# Design review: a nanobody against a Nocardiaceae N-acetyltransferase domain

The target is an N-acetyltransferase domain-containing protein from Nocardiaceae, and the sequence shown may be just one domain of it.

Target: MSTEVRLNTALERFEIHVDGAIAGYAEYQDTQSERAFVHTEIYPSYEGQGYGRDLLEAALNSTAADKLGALPMCPMVHHFIQTRPEYLVMVPHWARDSLNLPQ

The binder is a 119-residue nanobody, numbered sequentially along its chain rather than by an antibody scheme.

Starting design: QVKLQESGGGLVQPGESLTLSCAVSVRGFLIISTGWYRQAPGKQREMVASINVLGITKYLDSVKGRFTVSRDNTKNTVKLQMNSLKPEDTAIYYCNADAFNRPEPGNYWGQGTQVTVSS

Backbone model:
């Protein structure tokens, strides 16, 4: 079994591929200094197998490597970030109250 | 650009209902939260209700159970259903949005709509 997260710049999304088949994606829109995650999904046959975690870890790590902040504007990324301080620090302070995140 | 336009205010009797509507027009910005504030003469503006992009809502304690905020993304509107209105709900109601495109965080306001509940 092989798992790979790819950045698809044409579709503005990170994709997770399992054995060569797309299993899910995280769509984004970039502003000047933040990457806003606006829709994330794992296809039903791939749910419950850790692929969402793999996708979001790779996507947020890539975002940090690009020196961008993160705006969790979709439920999956929002839930993922809430209890992970290493990623919560990426959310700019001005957005945290509006996104119901700790200051 | 973010433009907010309120409608639906008016004069009502205690116990009656009103629905406020806010038309949201957005160009070049990401909106993360939209909501309603109110201000009575001589008082500070206070948050009444909000709904963020995730659908999470917040309410002023004194309006919980009487007011409901909702969003219709197909019409780009945010609504405030106000039931069981009381004289103390009399105020100018403002639509507000937090918009997120630098150069700096922005709060955007509509011009307001008057709600008057007769005593």
């Amino acid at each position: 079994m092989s798992t790979e997260v790819r950045l698809n710049t044409a579709l503005e999304r990170f994709e997770i591929h399992v054995d060569g088949a797309i299993a899910g994606y995280a769509e984004y829109q970039d502003t000047q200094s933040e990457r806003a995650f606006v829709h994330t999904e794992i296809y039903p046959s791939y749910e419950g197998q850790g692929y969402g975690r793999d996708l979001l870890e790779a996507a947020l790590n890539s975002t940090a490597a690009d020196k961008l902040g993160a705006l969790p504007m979709c439920p999956m990324v929002h839930h993922f970030i809430q209890t992970r301080p290493e990623y919560l620090v990426m959310v700019p302070h001005w957005a945290r109250d509006s996104l119901n995140l700790p200051q | 650009q973010v433009k907010l336009q309120e409608s639906g205010g008016g004069l009502v009797q205690p116990g009656e209902s009103l629905t406020l509507s806010c038309a949201v027009s957005v160009r070049g910005f990401l909106i993360i939260s939209t909501g309603w504030y109110r201000q009575a003469p001589g008082k500070q503006r206070e948050m009444v209700a909000s709904i963020n992009v995730l659908g999470i809502t917040k309410y002023l304690d004194s309006v919980k159970g009487r007011f409901t905020v909702s969003r219709d993304n197909t019409k780009n509107t945010v609504k405030l259903q106000m039931n069981s209105l009381k004289p103390e709900d009399t105020a100018i109601y403002y639509c507000n949005a937090d918009a997120f495109n630098r150069p700096e965080p922005g709060n955007y306001w509509g011009q307001g709509t008057q709600v008057t509940v007769s005593s």

The site on the target spans strand residues such as Q29, A36 and L71, loop residues such as Q32, M73 and N100, and helical residues such as H78, W94 and S98. All structures and binding outcomes here are computer predictions, not measurements. Each candidate is built from the current lead, initially the starting design, and compared with it.

## 1. F29Y and N107D

Under F29Y and N107D, the interface is predicted to become neither stronger nor weaker. Neither position, in CDR1 and CDR3 respectively, makes lasting contact with the target before or after, so the added hydroxyl and charge have no evident partner. The starting design remains the current lead.

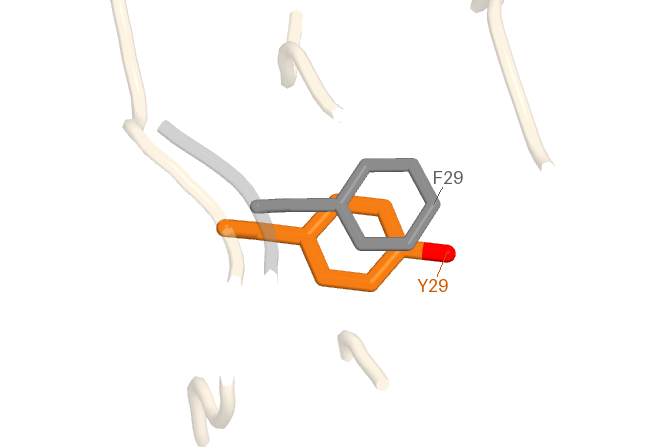
F29Y, with no target residue near enough to draw; close-ups show old side chains in gray, new ones in orange and target residues in blue. These views use one predicted model apiece and draw its polar contacts as dashes; a bond that most other predictions lack is treated as absent in the text.

## 2. P103R

P103R is predicted to stabilize the complex. Arginine, like proline, only grazes target Q32, but its CDR3 neighbors gain contacts: F100 settles against target A36 and M73, and R102 forms a backbone-to-backbone hydrogen bond with target Q32. Binder L30 leaves target M73. Removing proline's backbone constraint may let the loop seat better. This candidate becomes the current lead.

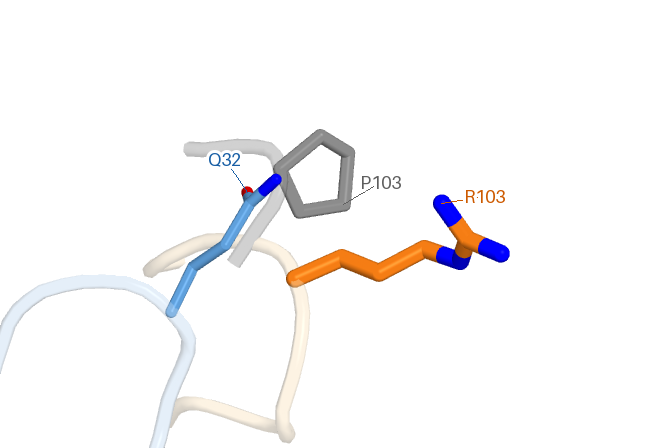
P103R beside target Q32, with the old binder overlaid on the new pose.

## 3. I56L and R102L

Following I56L and R102L, the binder is expected to bind less tightly. In CDR2, L56 rests against target N100 as isoleucine does. In CDR3, L102 keeps the backbone bond to target Q32 but loses arginine's hydrogen bond to the backbone of target D30. That loss may outweigh new contacts from binder L30 to target M73 and binder N52 to target N100. Neither swap is kept.

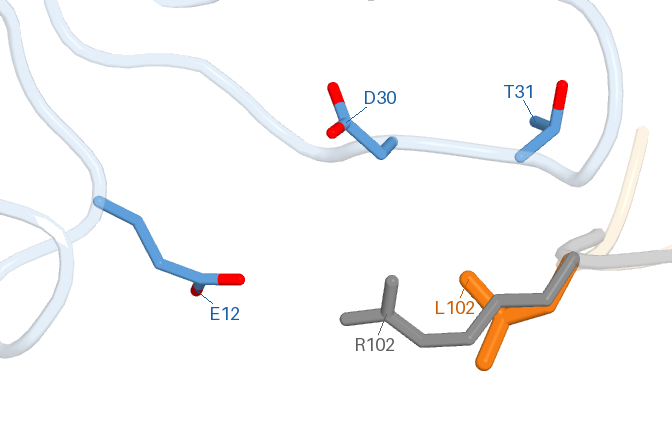
R102L with target E12, D30 and T31.

## 4. L30S, S33L and P105Y

With L30S, S33L and P105Y installed, the model predicts an inferior binder. In CDR1, S30 hydrogen-bonds to target Q29 where leucine leans on it, and L33 presses more closely against target S98. In CDR3, Y105 retains contact with target W94, but F100 loses its own. The larger tyrosine may compete for that ring, though no swap is isolated. The current lead stands.

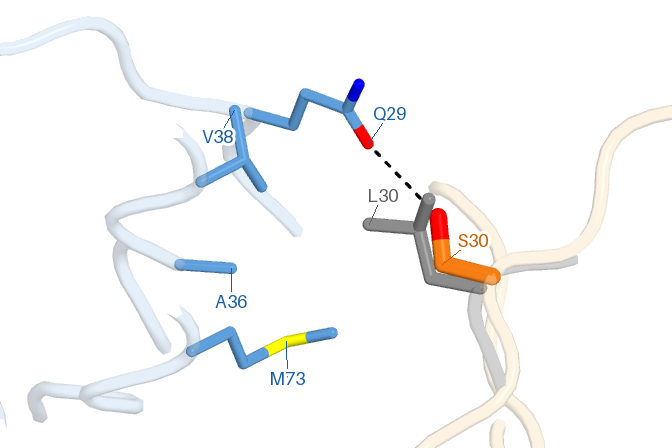
L30S with target Q29, A36, V38 and M73.

## 5. L30F, I32L and F100G

L30F, I32L and F100G together seem to hurt predicted binding. Binder F30 extends from target Q29 to T31, A36 and M73, while L32 gains target M73 and A95 but loses L99. Binder L54 also meets M73. Glycine at 100, however, gives up phenylalanine's spread across target T31, A36, L71, M73 and W94, merely brushing the last. The CDR1 ring apparently cannot compensate, and the swaps are dropped.

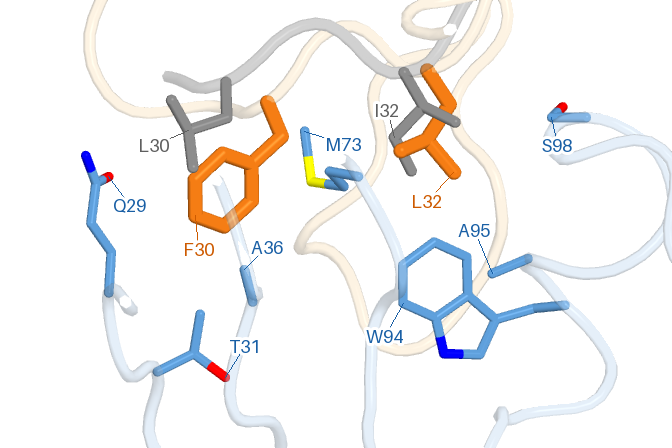
I32L and L30F with target Q29, T31, A36, M73, W94, A95 and S98.

## 6. N52K

With N52K, the modelled association deteriorates sharply. In CDR2, N52 hydrogen-bonds to the backbone of target S98; with lysine, no reliable bound arrangement emerges. A long, charged chain may not fit where the short amide does. N52 stays.

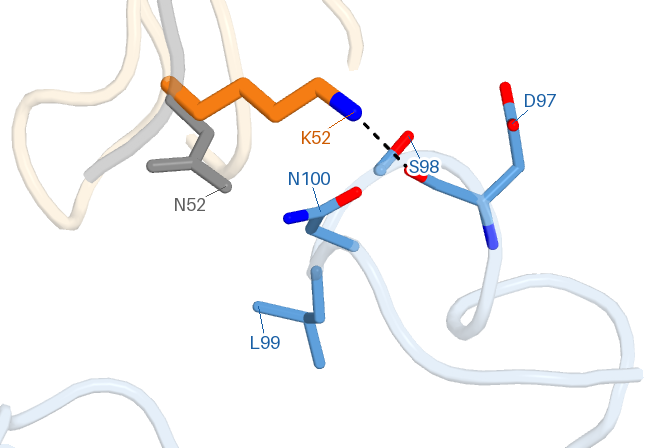
N52K with target D97, S98, L99 and N100.

## 7. D98L and P105A

Under D98L and P105A, the predicted interface becomes stronger. In CDR3, position 98 trades a hydrogen bond to target S98 for nonpolar contact with target W94, which A105 still touches as proline does. Leucine plausibly suits the tryptophan's face better than a carboxylate that is costly to bury, although the two swaps share the result. Both enter the current lead.

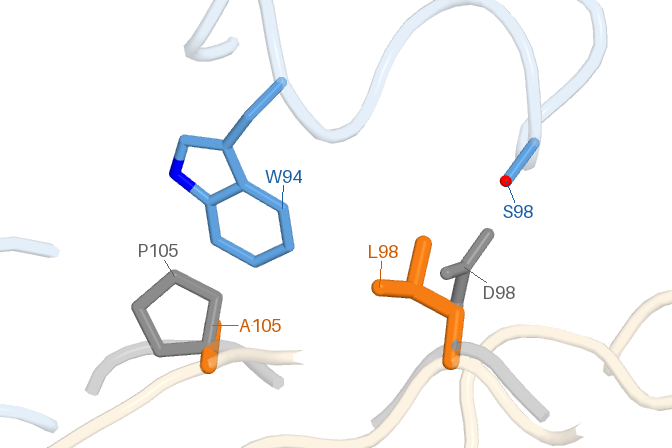
D98L and P105A with target W94 and S98.

## 8. N52F, V53I and I56A

N52F, V53I and I56A are predicted to destabilize the complex severely. In the current lead, these CDR2 positions meet the target's S98 backbone, M73 and N100, respectively. The candidate has no dependable pose, so its contacts cannot be read. Losing the N52 amide is a reasonable suspect given candidate 6. Nothing carries forward.

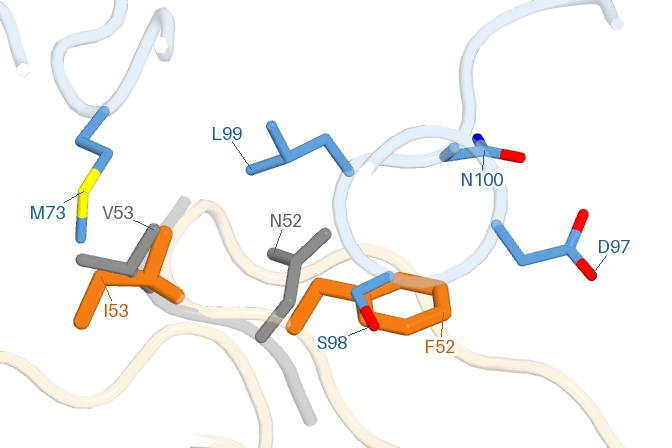
N52F and V53I with target M73, D97, S98, L99 and N100.

## 9. L54F, I56E and N101S

Following L54F, I56E and N101S, the binder is expected to bind more tightly. In CDR2, F54 adds target M73 to leucine's contacts with C74, P75 and H78, and E56 adds a hydrogen bond to target N100. In CDR3, S101 skims target T31 as asparagine does. Binder S33 and K58 gain hydrogen bonds to target S98 and N100, respectively. Fuller nonpolar coverage and better polar pairing may both contribute. This is the new current lead.

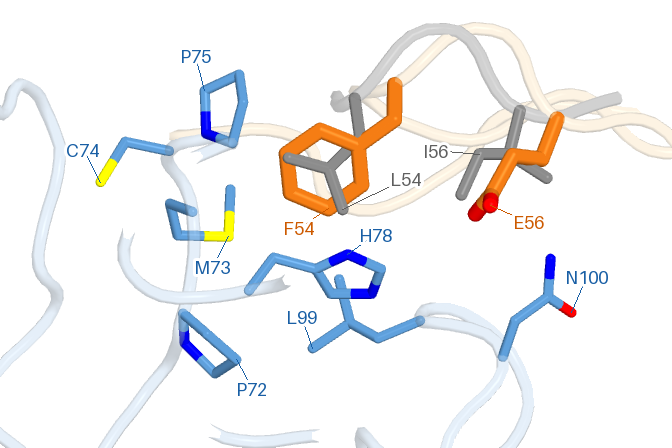
L54F and I56E with target P72, M73, C74, P75, H78, L99 and N100.

## 10. L30D and F100L

With L30D and F100L installed, the prediction is a far inferior binder. Binder position 30 stays at the fringe of target Q29, V38 and M73, now carrying a charge. Binder L100 keeps target T31 and L71 but loses A36, M73 and W94, suggesting leucine cannot span this surface. Binder I32 and S33 also lose target S98, and V53 loses M73. Both swaps are discarded.

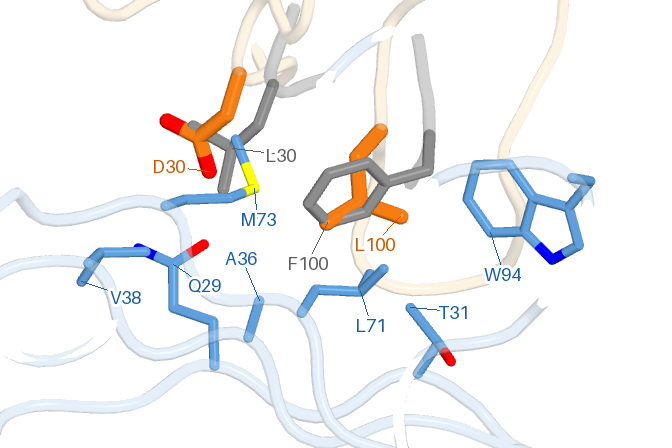
F100L and L30D with target Q29, T31, A36, V38, L71, M73 and W94.

## 11. L30I, I32L and F100R

L30I, I32L and F100R appear to hurt binding in the model. Binder I30 reaches target M73, and L32 exchanges target S98 for A95. Binder R100 forms a salt bridge with target E34 but abandons A36 and M73. The binder's S33 bond to target S98 and R102 backbone bond to target Q32 also vanish. An ion pair seems a poor substitute for the ring, and the current lead stands.

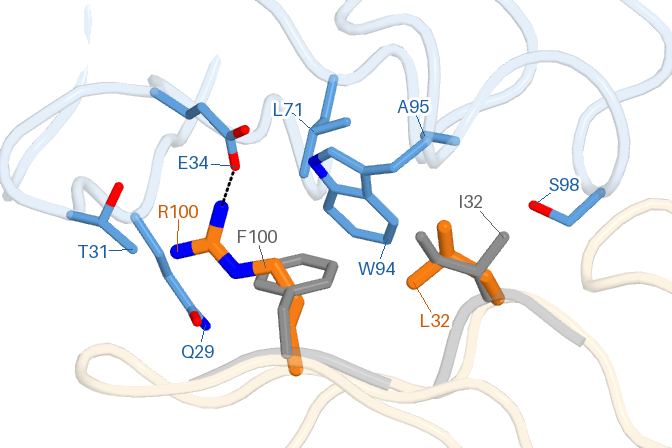
F100R and I32L with target Q29, T31, E34, L71, W94, A95 and S98.

## 12. F54W

With F54W, the predicted association deteriorates greatly. Tryptophan keeps target M73, C74, P75 and H78 and even reaches L99, while binder E56 no longer rests against target N100. The larger ring may crowd CDR2, though the contacts hardly explain so large a drop. F54 stays.

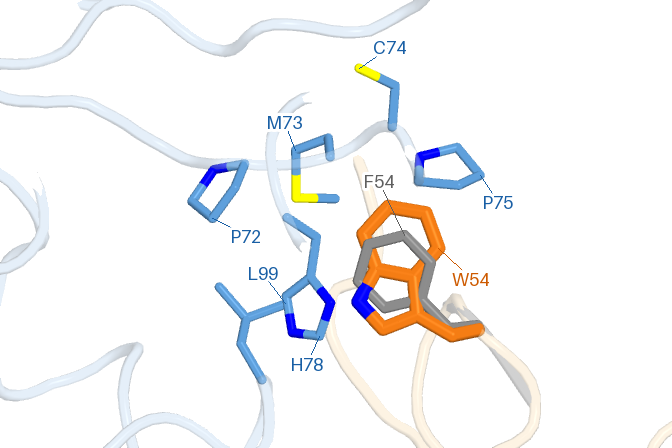
F54W with target P72, M73, C74, P75, H78 and L99.

## 13. F54T and R102L

Under F54T and R102L, the computed interface becomes much weaker. Binder T54 retains only target H78, probably being too short to cover M73, C74 and P75. Binder L102 loses arginine's salt bridge with target E12 and the backbone bond to Q32. Binder K58 also loses its bond to target N100, while L30 gains M73. Either swap could be costly, and neither is kept.

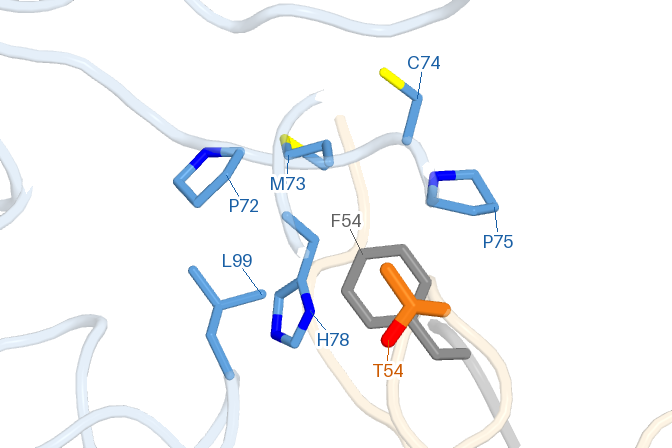
F54T with target P72, M73, C74, P75, H78 and L99.

## 14. F54M

F54M is predicted to destabilize the complex. Methionine touches the same target residues, M73, C74, P75 and H78, so contacts alone do not explain the loss. A flat, rigid ring of moderate size may fit them better than a flexible chain. The current lead keeps F54.

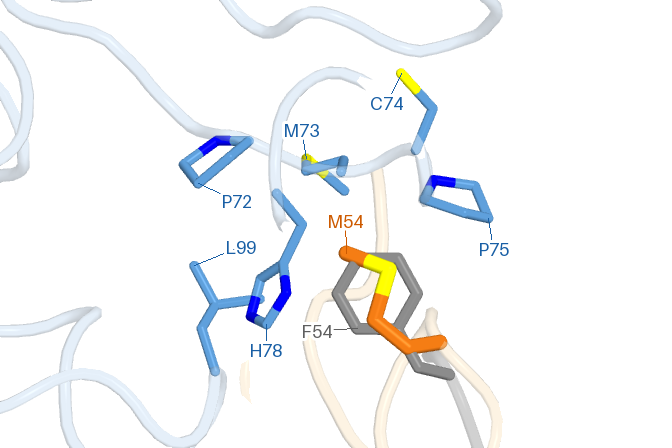
F54M with target P72, M73, C74, P75, H78 and L99.

## 15. I32L, L98F and R102W

Following I32L, L98F and R102W, the binder is expected to bind less tightly. Binder L32 adds target A95, F98 adds S98, and L30 gains M73. W102 lies against target T31 and Q32, keeping the backbone bond but losing the E12 salt bridge. Binder S33 and K58 lose hydrogen bonds to target S98 and N100, and V53 leaves M73. The extra bulk apparently does not repay these losses, and the swaps are dropped.

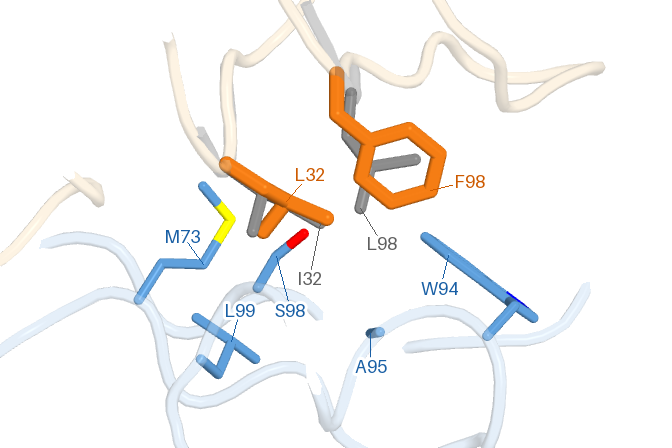
I32L and L98F with target M73, W94, A95, S98 and L99.

## 16. A105W

With A105W installed, the model predicts an equivalent binder. Both side chains touch target W94, and the large ring finds no new partner, suggesting that this CDR3 position has room for bulk without rewarding it. A105 stays.

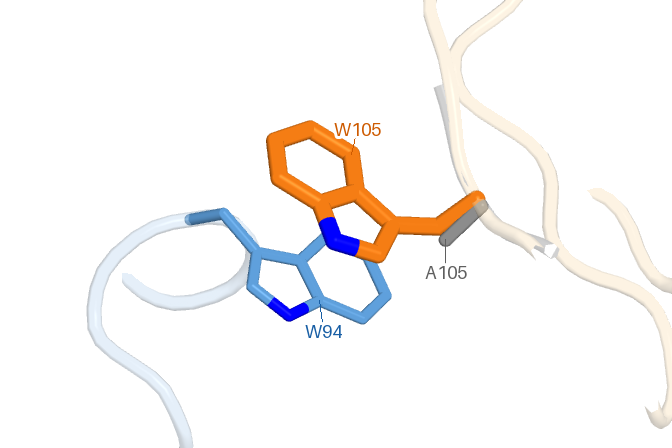
A105W beside target W94.

## 17. R103Q

R103Q seems not to matter for predicted binding. Glutamine brushes target Q32 just as arginine does. This supports the inference that candidate 2 benefits from losing proline more than from gaining a charge. The current lead keeps R103.

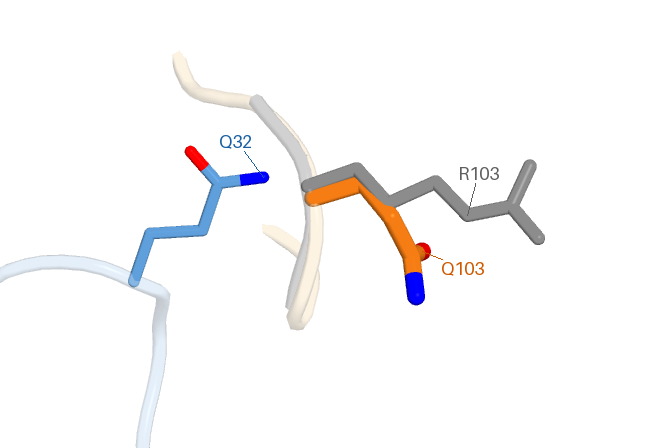
R103Q beside target Q32.

## 18. V53W and S101H

With V53W and S101H, the modelled association deteriorates steeply. Binder W53 keeps contact with target M73 and adds a hydrogen bond to its backbone, while H101 remains peripheral to target T31. However, binder F100 loses M73 and I32 loses target S98. The bulky tryptophan may displace these neighbors. Neither swap is kept.

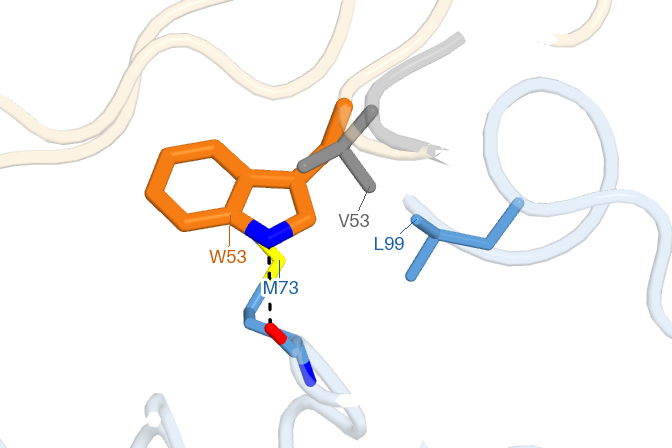
V53W with target M73 and L99.

## 19. N52T

Under N52T, the predicted interface becomes far weaker. Threonine only grazes target S98, L99 and N100, without asparagine's hydrogen bond to the S98 backbone, and binder V53 loses target M73. As long, aromatic and short replacements all fare badly, the amide's particular reach and geometry probably matter. N52 stays.

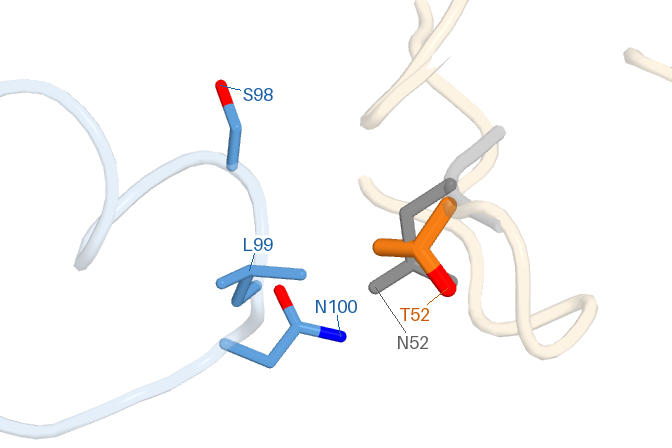
N52T with target S98, L99 and N100.

## The final design and what the target wants

The best design overall is candidate 9, carrying L54F, I56E, D98L, N101S, P103R and P105A. It is predicted to bind far better than the starting design, with a confidently modelled interface.

Final design: QVKLQESGGGLVQPGESLTLSCAVSVRGFLIISTGWYRQAPGKQREMVASINVFGETKYLDSVKGRFTVSRDNTKNTVKLQMNSLKPEDTAIYYCNALAFSRREAGNYWGQGTQVTVSS

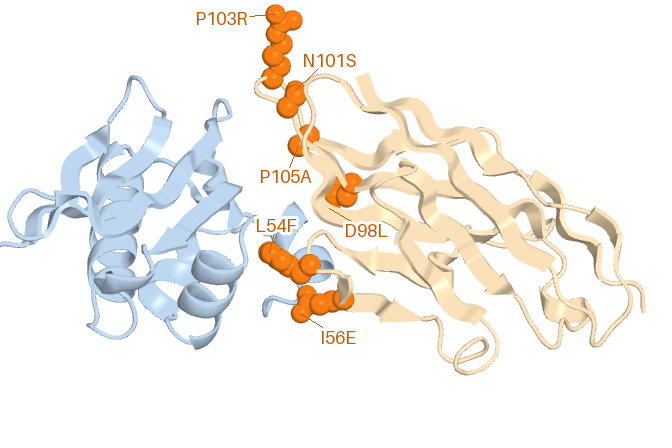
The final complex, with the target in pale blue, the binder in pale orange and side chains that differ from the start as orange spheres.

The predictions favor a closely fitted nonpolar core around target M73 and W94. Binder F54 covers target M73 through P75 and H78, while binder F100 spans target T31, A36, L71, M73 and W94. The aliphatic binder residues I32, V53 and L98 fill in around them. The evidence for phenylalanine is most direct at 54, since position 100 is only ever changed alongside others.

Around that core, the predictions favor specific polar partners. Binder N52 bonds to the target's S98 backbone and S33 also bonds to S98; E56 and K58 engage target N100; and K58 and R102 pair with target D97 and E12, respectively. Binder positions 29, 103, 105 and 107 look more tolerant, provided 103 is not proline.

The modelled outcomes argue against replacing binder N52, F100 or R102, against a larger, smaller or more flexible side chain at 54, and, less directly, against tryptophan at 53 or leucine at 32. An added contact seems to be worth little on this target when it disturbs those already in place.